Editing a minibinder against a McbG-like protein

The target is a McbG-like protein from Gammaproteobacteria.

Target sequence: MVGIDWTSINWPSYHADFELSFKHCVLNDNSFFGLTLNNLHLEECKMHDVDFREGDFTESNIIYCDLTGAQFMKSNLQGCDFTESSNYAINPFENNIKEAKFSRWEAFSLLECMGIELVD

Starting binder sequence: SEEELKEAAQNALDGGRLAIKIILGNDGEPNAKKRREQLKERLKKKAEEIKKENPEIGAEFVERMEALLN

Predicted complex (target, then binder):
């Protein structure tokens, strides 16, 4: 499901199961811009260049996903679980990451987004 | 807007708290000290941006930032 604009598809999904779930999916170039989609479940998905900007995704599970090029800006990610997801660039100064979970080593990308150099 | 600035300030404090946790949980002493100093400098820059836009919100941010860093 590549390049889907969910702002147009989500109108039908307001009549669907409250917990939107994708497992083992390729969601590259999809857009969730500006949507409120709490308690999403995204597992083992490839999500290259997905647009998550200006959305409310509180308490969502985004686990084992490849987030290369995914955009997070002005988004509510409070309570989100990013465990085992990789290649994300989430700037804590630009997003609400309160109570969010990140895998130990991948969490260094948050420091890098804040301008902290990761030199050893 | 004032509400957006308050939210940005709160996000920055929450991000700083998480950064300290990541640094202290993963780095040995030499790197931890260096990265905490970089975080301090980045938060100070953020404080100046906030103060420029709204001195009252900026002052509150600085107070909370210093509590976080000390």
């Amino acid at each position: 499901m590549v390049g889907i604009d969910w702002t147009s598809i989500n109108w039908p999904s307001y009549h669907a199961d409250f917990e939107l779930s994708f497992k083992h999916c390729v969601l590259n170039d999809n857009s969730f811009f500006g949507l409120t989609l709490n308690n999403l479940h995204l597992e083992e998905c490839k999500m290259h260049d997905v647009d998550f900007r200006e959305g409310d995704f509180t308490e969502s599970n985004i686990i084992y996903c490849d987030l290369t090029g995914a955009q997070f800006m002005k988004s509510n990610l409070q309570g989100c679980d990013f465990t085992e997801s990789s290649n994300y660039a989430i700037n804590p100064f630009e997003n609400n990451i309160k109570e969010a979970k990140f895998s130990r080593w991948e969490a260094f990308s948050l420091l890098e987004c804040m301008g902290i150099e990761l030199v050893d | 807007s004032e509400e957006e600035l308050k939210e940005a300030a709160q996000n920055a404090l929450d991000g700083g708290r998480l950064a300290i946790k990541i640094i202290l949980g993963n780095d040995g002493e030499p790197n931890a000290k260096k990265r905490r100093e970089q975080l301090k400098e980045r938060l100070k820059k953020k404080a100046e941006e906030i103060k420029k836009e709204n001195p009252e919100i900026g002052a509150e941010f600085v107070e909370r930032m210093e509590a976080l860093l000390n």

All structures and binding effects here are computed predictions, not measurements.

On the binder's first helix, L18 rests against the target's I97, F102 and L110, and A19 against its M114. What's the likely effect of L18V and A19F?

Prediction: Likely a large loss in binding. No reliable complex emerges. Valine may underfill a hydrophobic patch, or phenylalanine may crowd it.

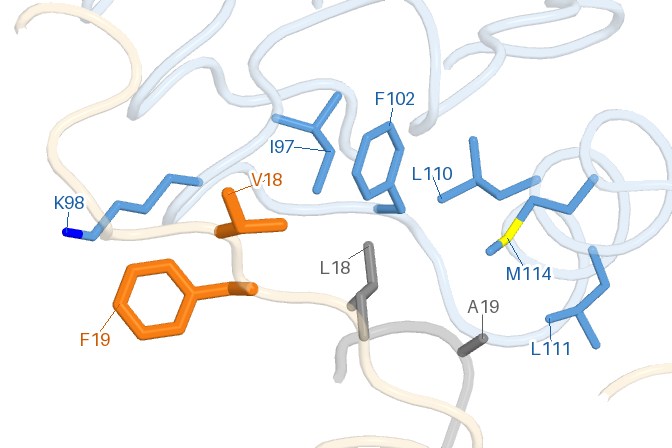
L18V and A19F overlaid on the earlier pose, with old side chains gray, new ones orange and target residues, including I97, F102 and M114, blue. Throughout, dashed lines are the polar contacts of just the one model drawn; only those that persist from model to model count as bonds in the text.

The binder's N11 lies against target N96, while its loop residue N31 grazes target V119 and D120. Is N11P with N31D an upgrade?

Prediction: No, a steep downgrade. The binder has no convincing placement. Proline may disrupt the first helix, though N31D could contribute.

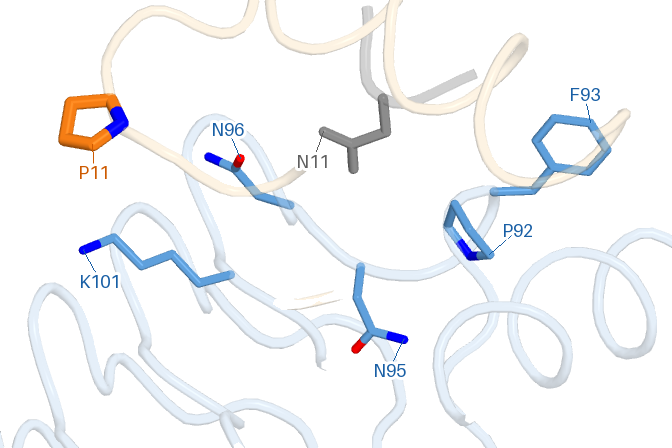
N11P overlaid on the earlier pose, near target F93, N95 and N96.

On the binder's second helix, R42 contacts target F93 and M114 and hydrogen-bonds to the latter's backbone. True or false: would R42Q cost some binding?

Prediction: False; it gains binding, and R42Q enters the parent sequence, the running best. Q42 lacks the hydrogen bond but keeps both neighbours and adds target G115. A shorter, neutral side chain may suit this largely nonpolar spot.

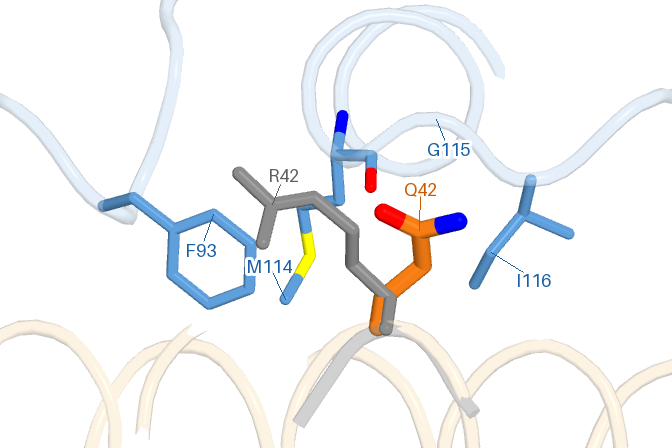
R42Q beside target F93, M114 and G115.

The binder's R35 leans on target I116 and L118, while its I23, D27 and K34 skim target L111, F108 and V119, respectively. How would I23T, D27E, K34P and R35Q affect recognition?

Prediction: Recognition suffers badly, with no dependable binding position. A proline in the second helix is a plausible cause, but this round cannot separate the edits.

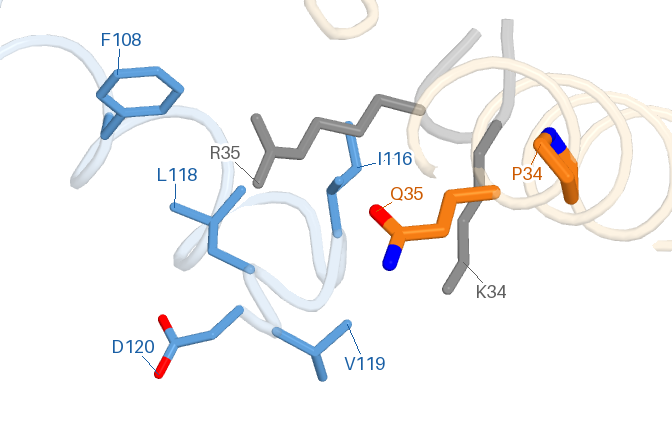
R35Q and K34P overlaid on the earlier pose, near target I116, L118 and V119.

Binder K34 still only brushes target V119, and R35 lies on the target's I116 and L118. What's the likely effect of K34R and R35Y?

Prediction: Likely a gain in binding, and both edits join the parent sequence. R34 settles against target V119. Y35 keeps the old contacts, adds target F108 and V119, and hydrogen-bonds to the V119 backbone. Binder N31 also gains target V119, and binder K46 gains target F93. Tyrosine may fit because it can cover hydrophobic side chains while bonding to backbone, though the edits share the credit.

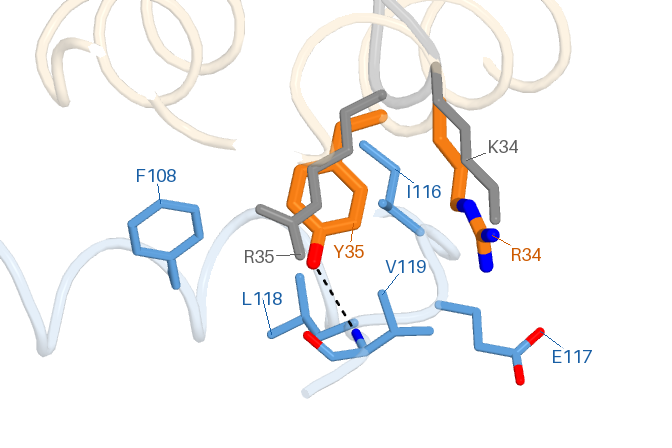
R35Y and K34R with target F108, I116, L118 and V119.

Binder G15, on the first helix, grazes target P92, I97 and M114, and loop residue D27 grazes target R104. On the second helix, L39 meets target I116 and K46 meets target F93. Is combining G15A, D27Y, L39M and K46R an upgrade?

Prediction: No, a downgrade. A15 contacts target P92, F93 and M114, Y27 reaches target F108, M39 keeps its partner, and R46 adds a salt bridge to target E94. However, binder N31 and Y35 lose their packing against target V119, and Y35 also leaves target F108, which may outweigh the additions.

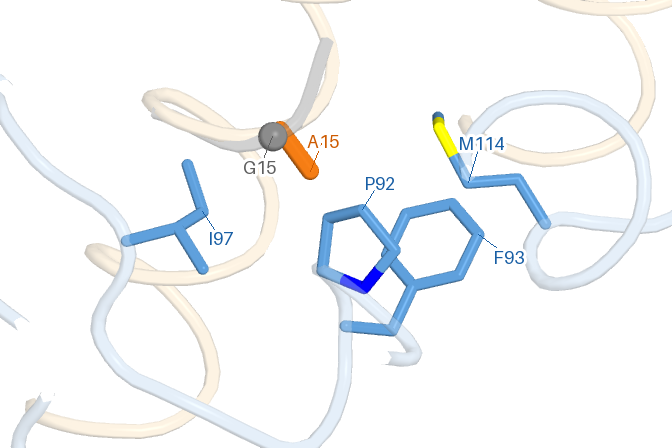
G15A among target P92, F93, I97 and M114.

In the binder's loop, N26 hydrogen-bonds to target R104 and touches target F108. Binder Y35 spans target F108, I116, L118 and V119. True or false: would N26E and Y35R cost some binding?

Prediction: True, much binding is lost, and no trustworthy complex forms. Earlier designs dock with R35, so N26E probably adds to any cost of removing the ring.

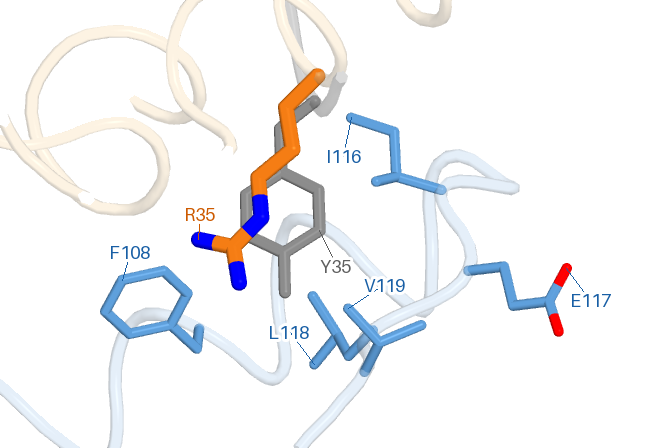
Y35R overlaid on the earlier pose, near target F108, I116 and V119.

Binder N11 contacts target N95 and N96, and nearby D14 skims target I97 and K98. Binder N26 bonds to target R104, while binder Q42 covers target F93, M114 and G115. What would N11W, D14Y, N26D and Q42N do to recognition?

Prediction: Recognition suffers greatly. W11 adds target E94, and Y14 lies against target I97 and K98, bonding to the target's E99 backbone. But D26 loses its hydrogen bond, N42 holds only target G115, and binder K46 leaves target F93. The new aromatic contacts apparently cannot offset these losses.

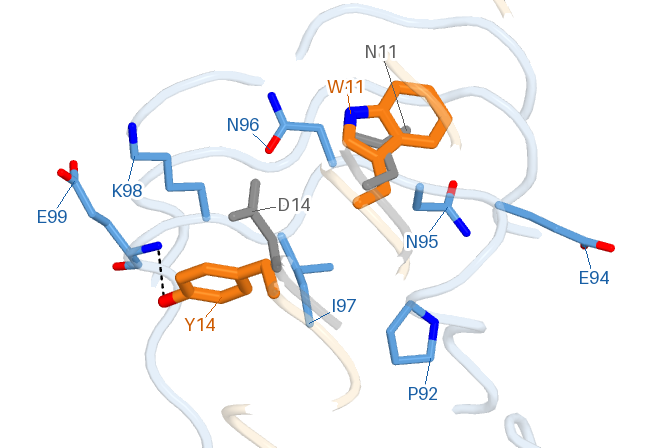
N11W and D14Y along target E94 to E99.

Binder L18 nestles among target I97, F102 and L110. What's the likely effect of L18K?

Prediction: Likely a large loss in binding. The binder shifts, and K18 meets target E99, A100 and F102. Some contacts form elsewhere, but binder A19 loses target M114 and binder I22 loses target F108. The hydrophobic patch probably resists burying a charge.

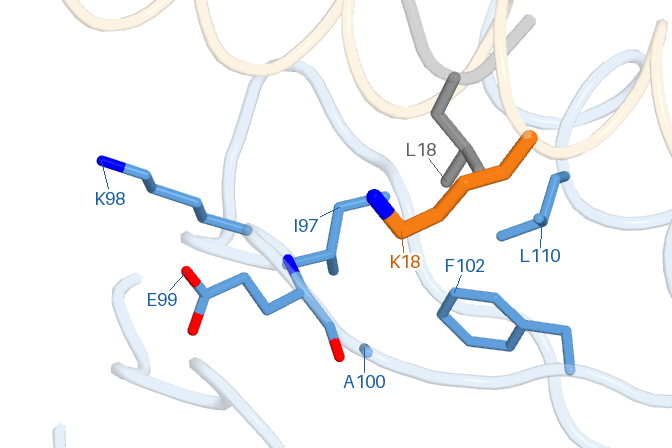
L18K with target I97, E99, F102 and L110.

Binder Q42 lies across target F93, M114 and G115. Is Q42N alone an upgrade?

Prediction: No, a downgrade. N42 trades that packing for hydrogen bonds to the target backbone at M114 and G115. Arginine also bonds to backbone here and also trails glutamine, suggesting that fit matters more than hydrogen bonding.

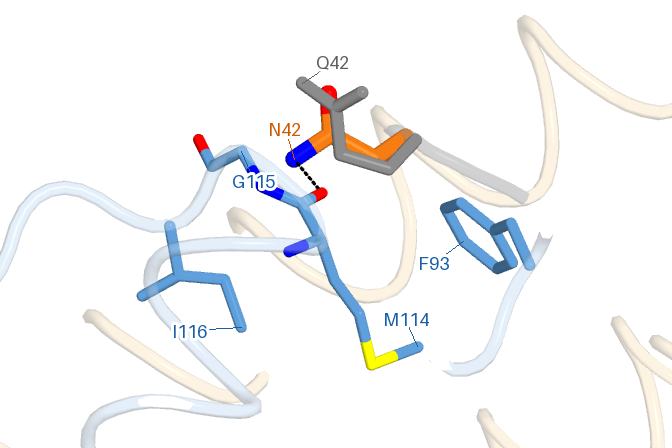
Q42N beside target F93, M114 and G115.

Binder N11 sits against the target's loop residues N95 and N96. True or false: would N11D cost some binding?

Prediction: True, a great deal is lost. D11 leaves both partners and only brushes target P92. The shape hardly changes, so the negative charge is the likely problem, perhaps because target E94 is nearby.

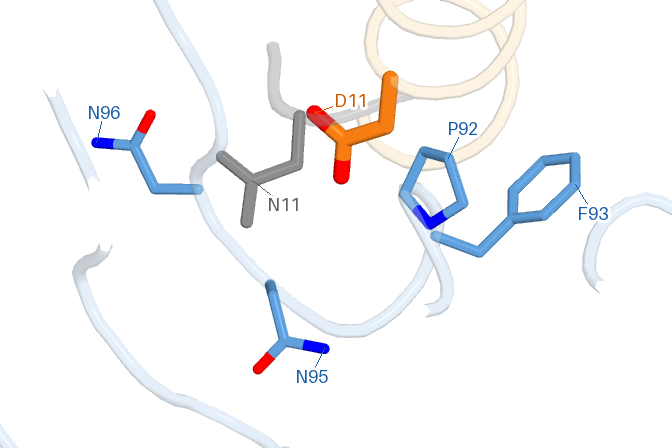
N11D near target P92, N95 and N96.

Binder D14 grazes target I97 and K98, binder N31 and R34 touch target V119, and binder Q42 meets target F93, M114 and G115. How would recognition respond to D14N, N31E, R34A and Q42Y?

Prediction: Recognition suffers severely, leaving the binder's placement uncertain. Alanine may give up useful packing, and tyrosine may be too bulky, but neither is tested alone.

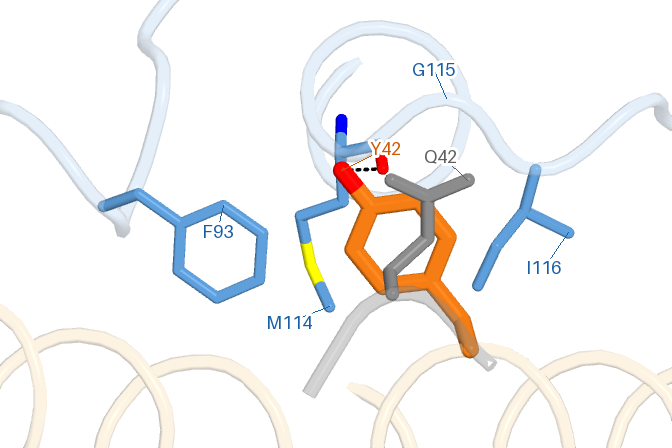
Q42Y with target F93, M114 and G115.

Binder A19 and I23 contact target M114 and L111, respectively, while binder G25 and E29 skim target R104 and F108. What's the likely effect of A19W, I23L, G25W and E29V?

Prediction: Likely a large loss in binding. No clear docking arrangement appears. Tryptophans in place of two tiny residues may keep the first helix from seating.

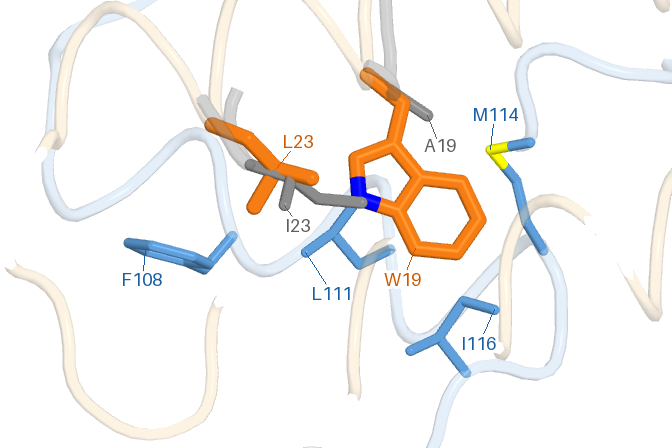
A19W and I23L near target F108, L111 and M114.

Binder D14 borders the target patch of I97, F102 and L110 that binder L18 occupies. On the second helix, L39 touches target I116, and Q42 touches target F93, M114 and G115. Is combining D14E, L18F, L39E and Q42E an upgrade?

Prediction: No, a major downgrade, without a credible bound structure. Placing E39 and E42 against nonpolar surface is a likely cost, so this round says little about L18F itself.

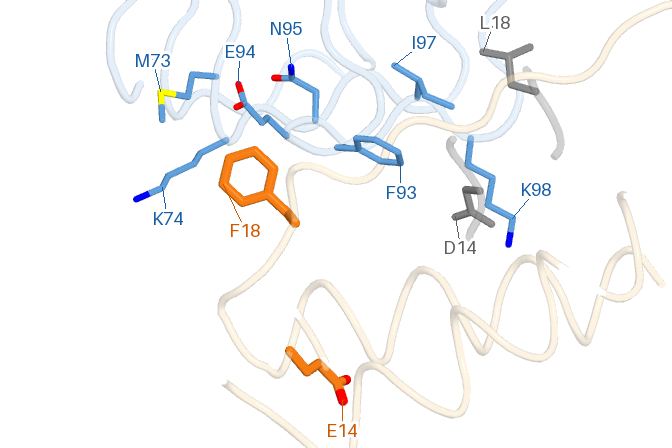
L18F and D14E overlaid on the earlier pose, with target F93, I97 and K98.

On the binder's second helix, Q38 touches target I116 and hydrogen-bonds to the backbone of target E117. True or false: would Q38I cost some binding?

Prediction: True, binding falls sharply. I38 still touches target I116, but its side chain cannot hydrogen-bond. Binder I23, Y35 and Q42 lose target L111, F108 and M114, respectively, suggesting that the bond helps align the wider interface.

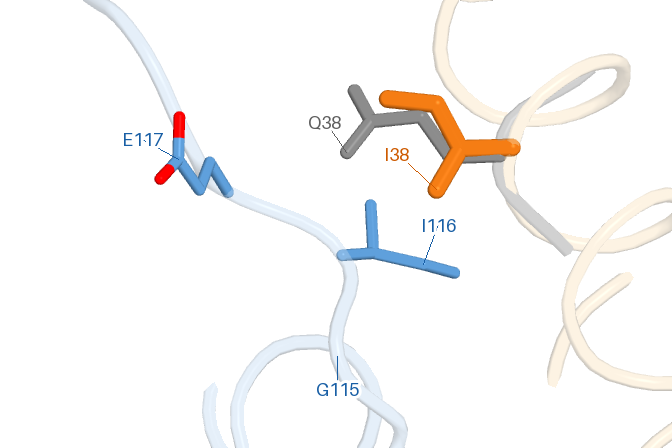
Q38I beside target G115, I116 and E117.

Binder D14 lightly touches target I97 and K98, and binder K46 rests on target F93. What would D14E and K46Q mean for recognition?

Prediction: Recognition looks essentially the same, and the parent sequence stays. E14 contacts target K98, and Q46 keeps target F93, so position 46 seems not to need a positive charge.

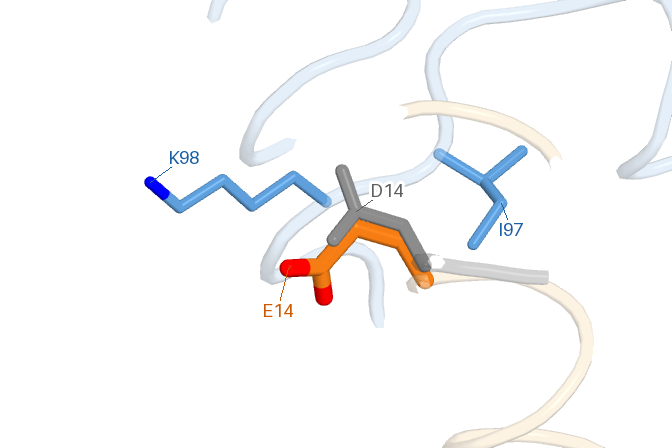
D14E beside target I97 and K98.

On the binder's first helix, I22 presses against target A107, F108, L110 and L111, while G25 grazes target R104. What's the likely effect of I22A and G25L?

Prediction: Likely a large loss in binding. A22 retains only target F108, and binder A19 loses target M114, although L25 bonds through its backbone to target R104. Alanine is probably too small to cover this hydrophobic helix face, but G25L may contribute.

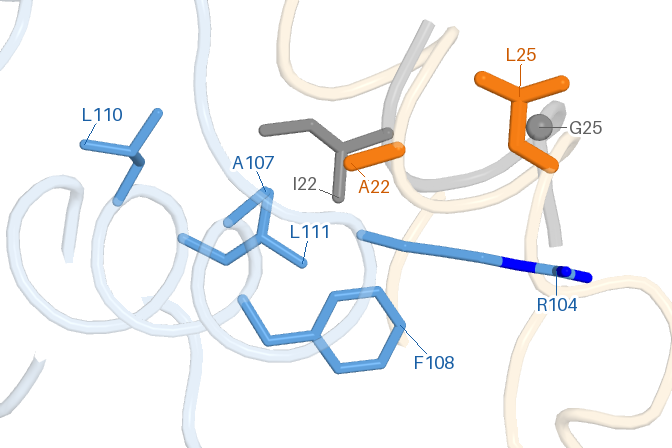
I22A and G25L with target R104, A107, F108 and L111.

Binder N11 meets target N95 and N96, and binder L18 meets target I97, F102 and L110. Binder G25 skims target R104, while binder K46 touches target F93. Is combining N11V, L18W, G25E and K46I an upgrade?

Prediction: Yes, an upgrade, and all four edits are kept. W18 retains leucine's partners and adds target P92 and A107. V11 contacts target E94 and N95, E25 has no lasting partner, and I46 stays on target F93. Binder L39 also reaches that ring as binder A12 leaves it, and binder I22 gives up target L110 and L111. Tryptophan may fill the hydrophobic patch more fully, though its contribution is not isolated.

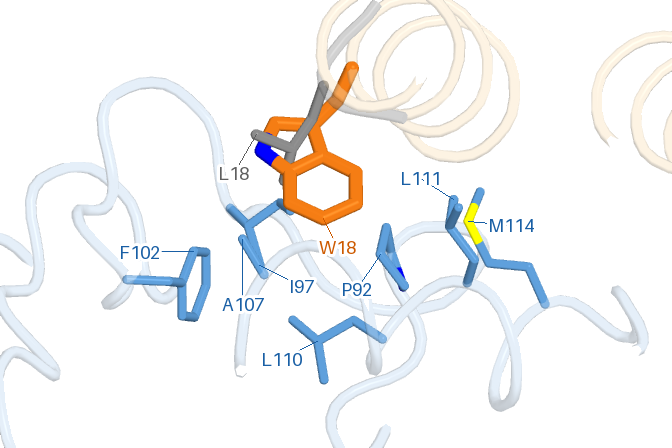
L18W among target P92, I97, F102, A107 and L110.

The best design overall carries N11V, L18W, G25E, K34R, R35Y, R42Q and K46I. It is predicted to bind far better than the start, with a confidently modelled interface.

Final binder sequence: SEEELKEAAQVALDGGRWAIKIILENDGEPNAKRYREQLKEQLKKIAEEIKKENPEIGAEFVERMEALLN

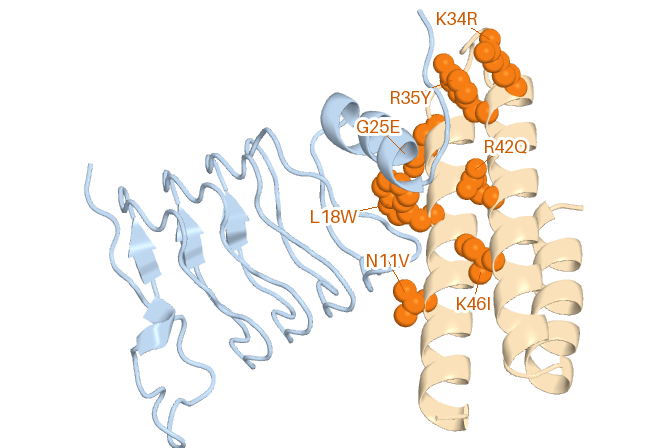
The final complex, with the target pale blue, the binder pale orange and side chains that differ from the start as orange spheres.

On the binder's first helix, the predictions favor hydrophobic coverage: a large nonpolar residue at 18 for the patch around target I97 and F102, a small A19 against target M114, and I22 and I23 along the target's helix. Position 11 appears to prefer a neutral side chain.

On the second helix, they favor Y35 for packing and bonding around target V119, Q38 for its bond to the target's E117 backbone, and glutamine's length and neutrality at 42. Binder L39, L43 and I46 supply nonpolar contact around target F93.

The predictions argue most directly against binder K18, D11, I38 and N42. Combined edits also caution against helix prolines, bulk at 19, shrinking 22, and acidic residues at 26, 39 or 42. Extra contacts alone do not ensure better predicted binding.